Interviewer: The target is 2,4-dihydroxyhept-2-ene-1,7-dioic acid aldolase from Pseudomonadales: MRPRRKPVQPRARRCASKEASLKASPEHGSEFLTLAANTTVVTENPSRLINRLCKHWGHKFPVRHDEREGEIQLGIGHCRLAVVEAGLEVSVAGESAEQLQQLQQVVADHLKRMASDEILDFSWRP

The starting antibody Fv, numbered sequentially along each chain, is: VH: QVQLVQSGAEVKKPGASVKVSCKAFGYTFTNYAIHWVRQAPGQGLEWVGWIIEVNGNTNYAQKFQGRVTMTRDTSISTAYMELSRLRSDDTAVYYCARNDFYDNADVIWGQGTMVTVSS VL: DIQMTQSPSSVSASVGDRVTIACRASESISSYLNWYQQRPGKAPQLLIYAASKLQSGVPSRFSGSGSGTDFTLTINSLQPEDFATYYCQQDFLLPLTFGGGTKLEIK

Structure prediction before any mutation:
């Protein structure tokens, strides 16, 4: 059972303010895990990318995953992966703008390395 | 400026233990692991294990499980590897190395510690 | 465990030559392949990570290629300071494993 979260409206609700990109972590709602970024990555094999990334990082970090979702507690923040209709939704969250930028770069680089001959494009949004 | 400095050479008898230190300068323990890698004279490189700096979690190669202990003291930025029940085929240079978990671009090696096991 | 097979075990070449060293993984490691140079009496130094990315400060005559199971290190225009032993190493899964090494001797 997922805890109550802020409603994400089904229509494309714009991020109304800079605070909309600041999200508390789920349990230890640390104000320092409040910056987030998301990207939708077009791919033919989102489940394979989740599996390979989570296996690779599962030796280094706490990881949960199945065919449709992955969650990785990286040292500088969090990464979530989910199968969506367009391919793979990737979400990262960190305590500072610098850490968030590092997360975006590290996660994108590793997903690109996990892709065989696919070219993955990342367009990060708050 | 980032540097790993290891303790000096050790000569041990079979059955003894050795504890090698690896002191870090120029960075704060954060998103890195300290790996231990050994090299017997004239031989290749062999991974012994790692310790995660921030939380102390370890992983050891199966060959060393039960004989190796890796620890760290974050207050002095120092990692340790202790190898027990030494035998002559443990004679090697033992390196510590810092590895960036994320992109592996920041690998820094200590100078190595020669451990000689002879009767 | 992922076994790394490196060939040749040694090679002798002249200054200015092109040298190619091969490394094979026993199962796919994507591009999680690093190359190290070890000069006699020194610790290893990272040359290439992620199969093809050049470490900062490494001369551009070094290059790496490959993905999956088959990888190569190429040294273009060999220099006298390139006399060393070269190791490949996978960092896809634990335990980390190294190739057996290739000793480069300069004629």
């Amino acid at each position: 059972m997922r805890p109550r979260r802020k409603p994400v409206q089904p229509r494309a609700r714009r991020c109304a303010s800079k605070e909309a990109s600041l999200k508390a972590s789920p349990e230890h709602g640390s104000e320092f895990l409040t910056l987030a970024a998301n990207t939708t990555v077009v791919t033919e094999n989102p489940s394979r990318l989740i599996n390979r990334l989570c296996k690779h990082w599962g030796h280094k970090f706490p990881v949960r995953h199945d065919e449709r979702e992955g969650e990785i507690q990286l040292g500088i923040g969090h990464c979530r992966l989910a199968v969506v209709e367009a391919g793979l939704e990737v979400s990262v969250a960190g305590e500072s703008a610098e850490q968030l930028q590092q997360l975006q770069q590290v996660v994108a680089d590793h997903l690109k390395r996990m892709a065989s001959d696919e070219i993955l494009d990342f367009s990060w949004r708050p | 400026q980032v540097q790993l400095v290891q303790s000096g050479a050790e000569v041990k008898k079979p059955g003894a233990s050795v504890k090698v230190s690896c002191k870090a300068f120029g960075y704060t323990f954060t998103n890195y692991a300290i790996h231990w890698v050994r090299q017997a004279p004239g031989q290749g490189l062999e991974w012994v294990g790692w310790i995660i700096e921030v939380n102390g979690n370890t992983n050891y190669a199966q060959k060393f499980q039960g004989r190796v202990t890796m620890t760290r003291d974050t207050s002095i930025s120092t990692a340790y590897m202790e190898l027990s029940r030494l035998r002559s085929d443990d004679t090697a240079v033992y390196y510590c190395a810092r590895n960036d978990f994320y992109d592996n671009a920041d690998v820094i090696w200590g100078q190595g510690t020669m451990v000689t096991v002879s009767s | 465990d992922i076994q790394m097979t490196q060939s040749p075990s040694s090679v002798s070449a002249s200054v200015g030559d092109r040298v190619t060293i091969a490394c094979r993984a026993s199962e796919s490691i994507s591009s999680y392949l690093n190359w190290y140079q070890q000069r006699p009496g020194k610790a290893p130094q990272l040359l290439i990570y992620a199969a093809s990315k050049l470490q900062s400060g490494v001369p551009s005559r070094f290059s790496g290629s490959g993905s999956g199971t088959d990888f190569t290190l190429t040294i273009n225009s060999l220099q006298p300071e390139d006399f060393a032993t070269y190791y490949c190493q996978q960092d896809f899964l634990l335990p980390l494993t190294f190739g057996g090494g290739t000793k480069l001797e300069i004629k």

Designer: Every structure and outcome here comes from prediction, not measurement.

Interviewer: How does light-chain F92M fare?

Designer: The phenylalanine rests against target H56 and M114, with a backbone hydrogen bond to H56. The calculation has no real preference, so the starting design remains the parent. Methionine keeps that bond and the M114 contact but gives up packing against H56. The pose shifts, and gains and losses elsewhere may balance.

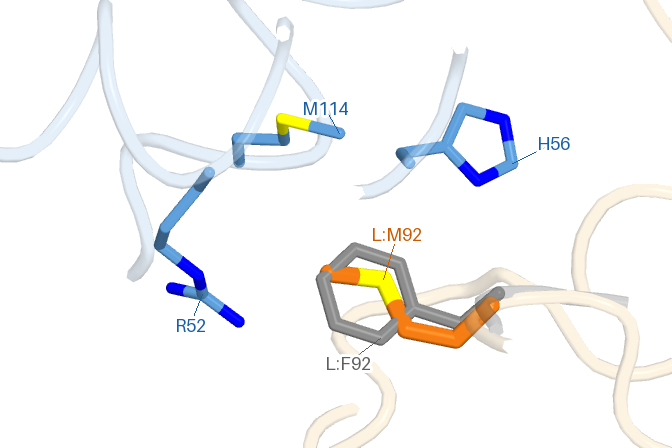
Light-chain F92M is shown with the old side chain in gray, the new in orange, and target R52, H56 and M114 in blue. Each close-up shows one of several predicted models, with close polar atoms joined by dashes; the text goes by what most predictions agree on, which may be fewer bonds.

Interviewer: What about light-chain A50D?

Designer: The alanine only grazes target R113. Aspartate is disfavored by the calculation, and the complex has no reliable pose. An acid near arginine looks attractive, but the extra bulk or nearby target D109 may interfere.

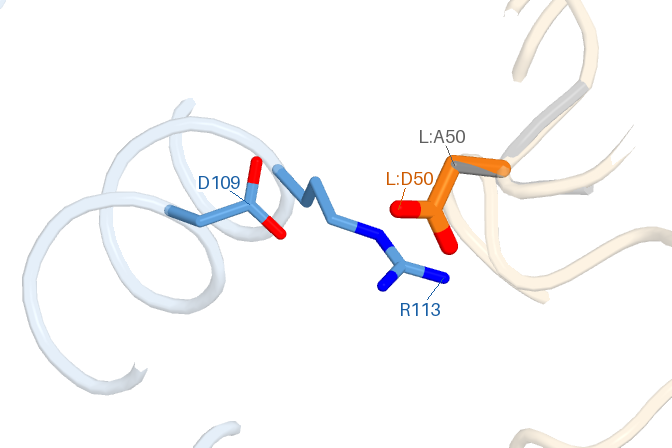
Light-chain A50D is overlaid on the parent's pose near target D109 and R113.

Interviewer: And heavy-chain F101L with Y102S?

Designer: In CDR-H3, F101 lies against target K60 and F61, its backbone hydrogen-bonding to K60. Y102 contacts target F61, I76 and V106, hydrogen-bonds to the G75 and I76 backbones, and bonds to H110 through its own backbone. The calculation disfavors the pair, leaving the placement uncertain. Lost hydrophobic contact is plausible, but this candidate cannot separate the mutations.

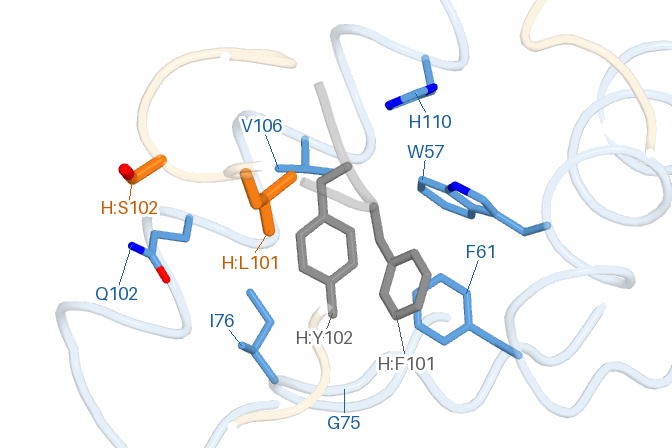
Heavy-chain F101L and Y102S are overlaid on the parent's pose near target F61, I76, V106 and H110.

Interviewer: What happens with light-chain Y32S?

Designer: This CDR-L1 tyrosine sits against target H56, H110, R113 and M114 and hydrogen-bonds to H110. Serine is disfavored. No dependable structure emerges, but serine is probably too short to span those helical residues.

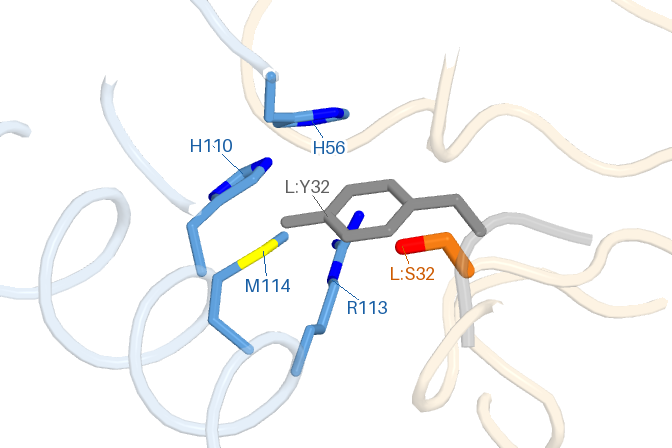
Light-chain Y32S is shown with target H56, H110, R113 and M114.

Interviewer: And next door, light-chain S31G?

Designer: The serine hydrogen-bonds to target R113. The calculation favors the parent and cannot place this candidate confidently. Glycine may lose that bond or loosen the loop.

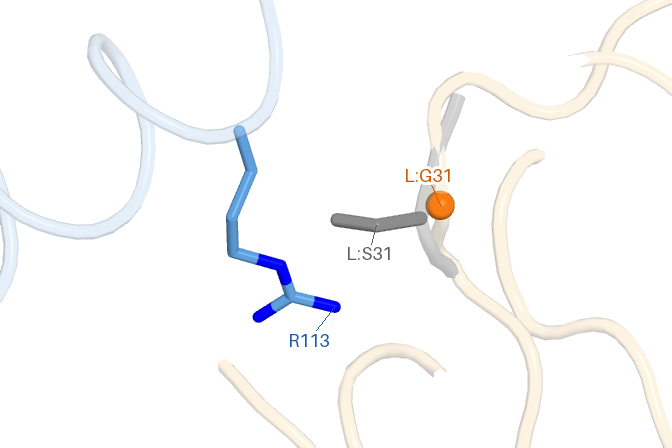
Light-chain S31G is overlaid on the parent's pose beside target R113.

Interviewer: How about heavy-chain N31Q with light-chain F92S?

Designer: The asparagine brushes target G75 and I76, while the phenylalanine covers target H56 and M114. Together the mutations are disfavored, with no trustworthy pose. Removing the ring may cost packing, though glutamine could also contribute.

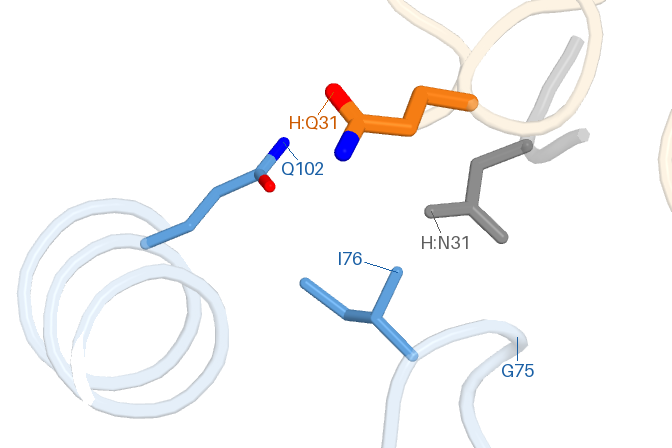
Heavy-chain N31Q is shown with target G75, I76 and Q102.

Interviewer: What does light-chain A50Y do?

Designer: It replaces the CDR-L2 alanine at the edge of target R113. The calculation disfavors tyrosine too, and its contacts are unresolved. Since both an acid and an aromatic fare worse, space here is probably limited.

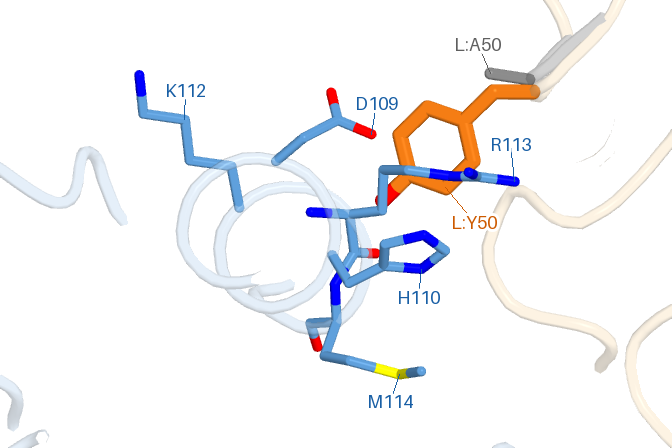
Light-chain A50Y is overlaid on the parent's pose near target D109, K112 and R113.

Interviewer: And heavy-chain N31T with light-chain F92L?

Designer: Again, the asparagine lightly touches target G75 and I76, and the ring meets target H56 and M114. This combination is disfavored by the calculation and lacks a convincing pose. Branched leucine may fit less well than phenylalanine or flexible methionine, but threonine's share is unknown.

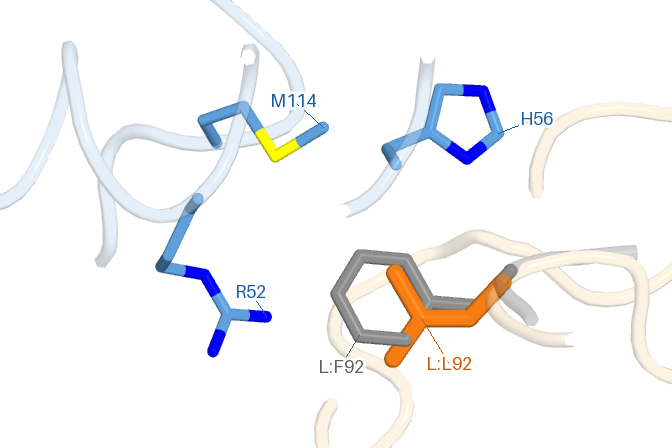
Light-chain F92L is overlaid on the parent's pose near target R52, H56 and M114.

Interviewer: What about light-chain I29V?

Designer: The isoleucine scarcely reaches target R52. Valine is disfavored, and no clear pose results. The contacts don't explain this; perhaps the missing methyl group supports CDR-L1 from within.

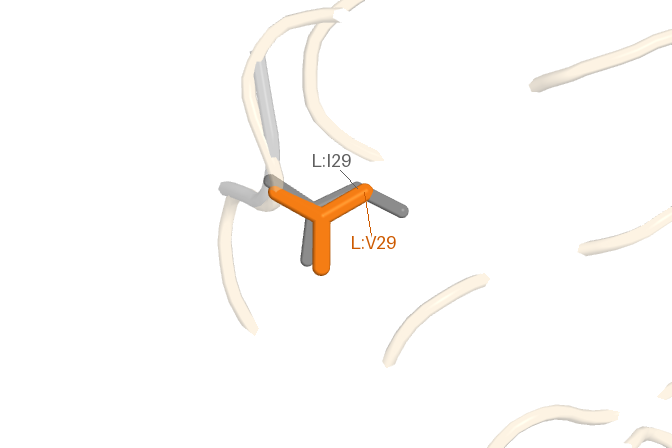
Light-chain I29V is overlaid on the parent's pose, with no target residue close enough to draw.

Interviewer: How does light-chain L94P fare?

Designer: This CDR-L3 leucine leans on target H59. The calculation strongly favors proline, and this candidate becomes the parent. Proline keeps the H59 contact, while light-chain L93 loses its own and light-chain F92 gains packing against target R52. Proline restricts the backbone, so it may hold the loop in a shape suited to this helix.

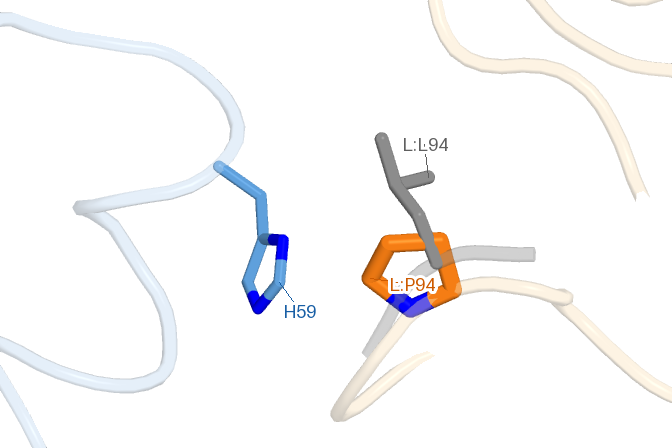
Light-chain L94P is shown beside target H59.

Interviewer: On that parent, what about heavy-chain N31S?

Designer: The asparagine now just skims target I76. The calculation is about indifferent, so the parent stays. The pose shifts and serine makes no lasting contact, suggesting that the original touch contributes little.

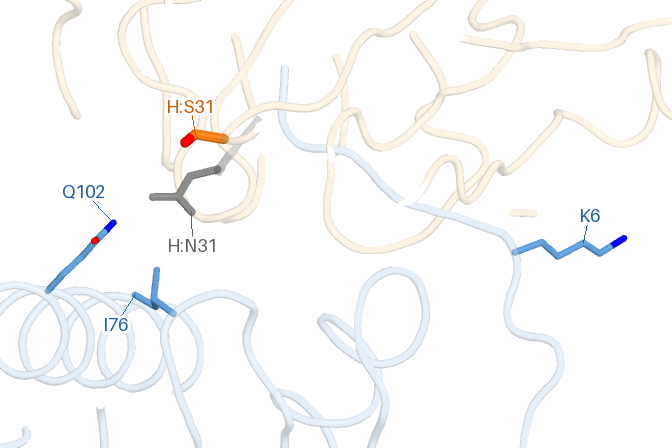
Heavy-chain N31S is shown with target K6, I76 and Q102.

Interviewer: And heavy-chain V54N with Y102L?

Designer: The CDR-H2 valine has no consistent target contact. The tyrosine meets target F61, I76 and V106 and retains its hydrogen bonds to G75 and H110. The pair is favored by the calculation, and both mutations carry forward. Leucine keeps the backbone bond to H110 and nestles against F61, L74 and I76, while the new asparagine stays uninvolved. Elsewhere, heavy-chain D103 gains a backbone hydrogen bond to target R113, light-chain K53 forms a salt bridge with target D109, and light-chain F92 leaves target M114. Leucine may suit the hydrophobic loop patch better, though neither mutation is isolated.

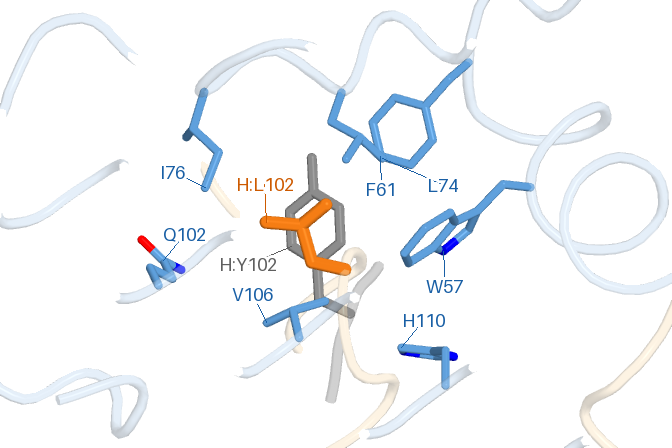
Heavy-chain Y102L is shown with target F61, L74, I76, V106 and H110.

Interviewer: What happens with light-chain Y32L?

Designer: The tyrosine still spans target H56, H110, R113 and M114, hydrogen-bonding to H110. Leucine is strongly disfavored and yields no reliable pose. Taken with serine, this suggests that neither a small hydroxyl-bearing residue nor aliphatic bulk replaces the phenol ring.

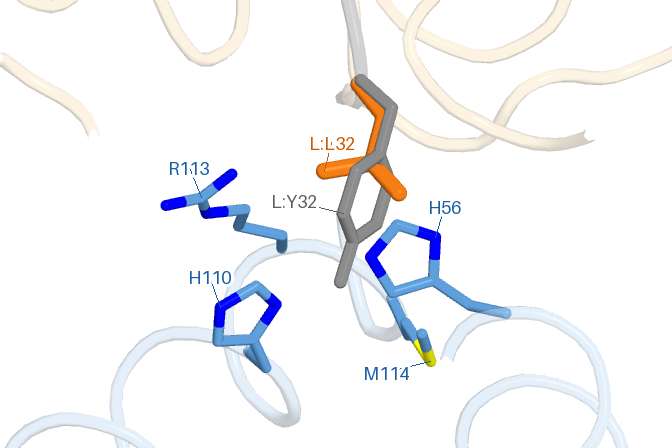
Light-chain Y32L is overlaid on the parent's pose among target H56, H110, R113 and M114.

Interviewer: And heavy-chain Y32H?

Designer: This CDR-H1 tyrosine makes no persistent target contact. The calculation strongly disfavors histidine, so the parent stays. Histidine makes none either, though the pose shifts. Direct contacts offer no explanation; the tyrosine may support neighboring loops.

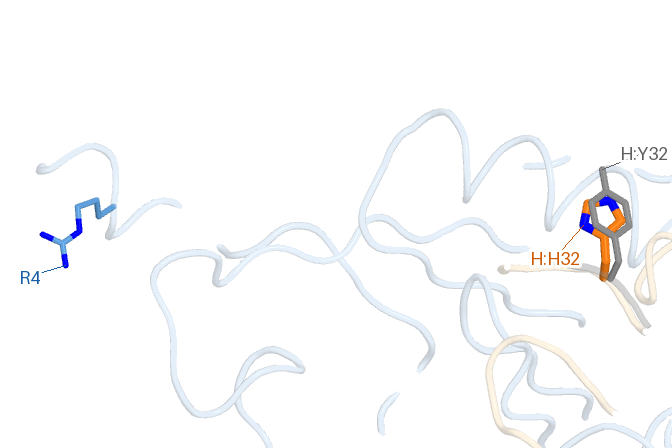
Heavy-chain Y32H is shown with target R4.

Interviewer: What about heavy-chain F101L alone?

Designer: In this parent, the phenylalanine touches target F61 and its backbone hydrogen-bonds to target K60. Leucine is favored by the calculation and is kept. The backbone bond survives, but the F61 packing goes. Heavy-chain N104 gains a hydrogen bond to target H56, while light-chain K53 loses its salt bridge. A smaller side chain may let CDR-H3 settle better. That casts suspicion on heavy-chain Y102S in the earlier pairing, although the parent differs.

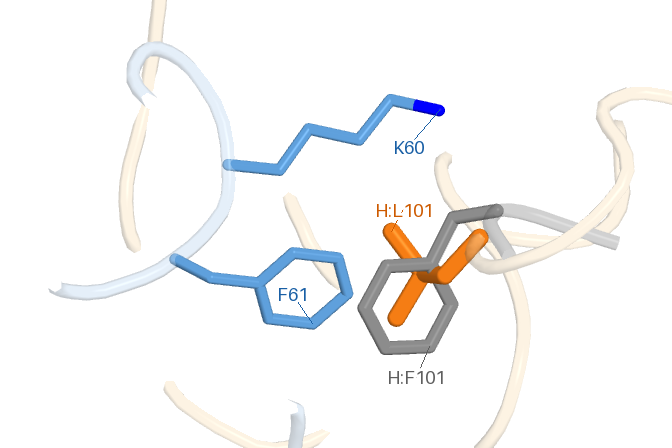
Heavy-chain F101L is shown with target K60 and F61.

Interviewer: Which design comes out best overall?

Designer: The one carrying light-chain L94P and heavy-chain V54N, F101L and Y102L. The calculation strongly favors it over the start, and its predicted interface is confident. Its sequence is: VH: QVQLVQSGAEVKKPGASVKVSCKAFGYTFTNYAIHWVRQAPGQGLEWVGWIIENNGNTNYAQKFQGRVTMTRDTSISTAYMELSRLRSDDTAVYYCARNDLLDNADVIWGQGTMVTVSS VL: DIQMTQSPSSVSASVGDRVTIACRASESISSYLNWYQQRPGKAPQLLIYAASKLQSGVPSRFSGSGSGTDFTLTINSLQPEDFATYYCQQDFLPPLTFGGGTKLEIK

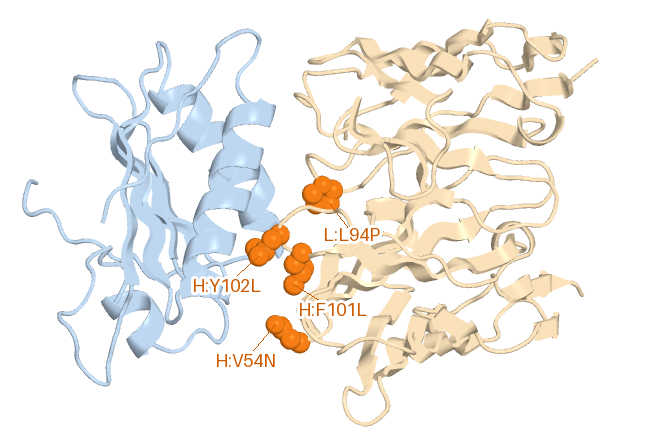
The final complex is shown with the target in pale blue, the binder in pale orange, and side chains that differ from the start as orange spheres.

Interviewer: What does this target want from a binder?

Designer: Against the target's helices, the predictions favor light-chain Y32, whose ring and hydroxyl combine broad packing with a hydrogen bond to target H110. Small residues surround it: light-chain S30 bonds to target R52, while light-chain S31 and A50 meet target R113. Proline is preferred at light-chain 94, beside target H59. Light-chain 92 suits phenylalanine, with methionine comparable in the starting design.

In CDR-H3, they favor leucine at heavy-chain 101, with its backbone bonded to target K60. They also point to a hydrophobic side chain at heavy-chain 102 against target F61, L74 and I76, though leucine's advantage there appears only alongside heavy-chain V54N.

They disfavor serine or leucine at light-chain 32, aspartate or tyrosine at light-chain 50, and glycine at light-chain 31. They also favor keeping light-chain I29 and heavy-chain Y32, so a residue with little or no target contact is not necessarily free to change.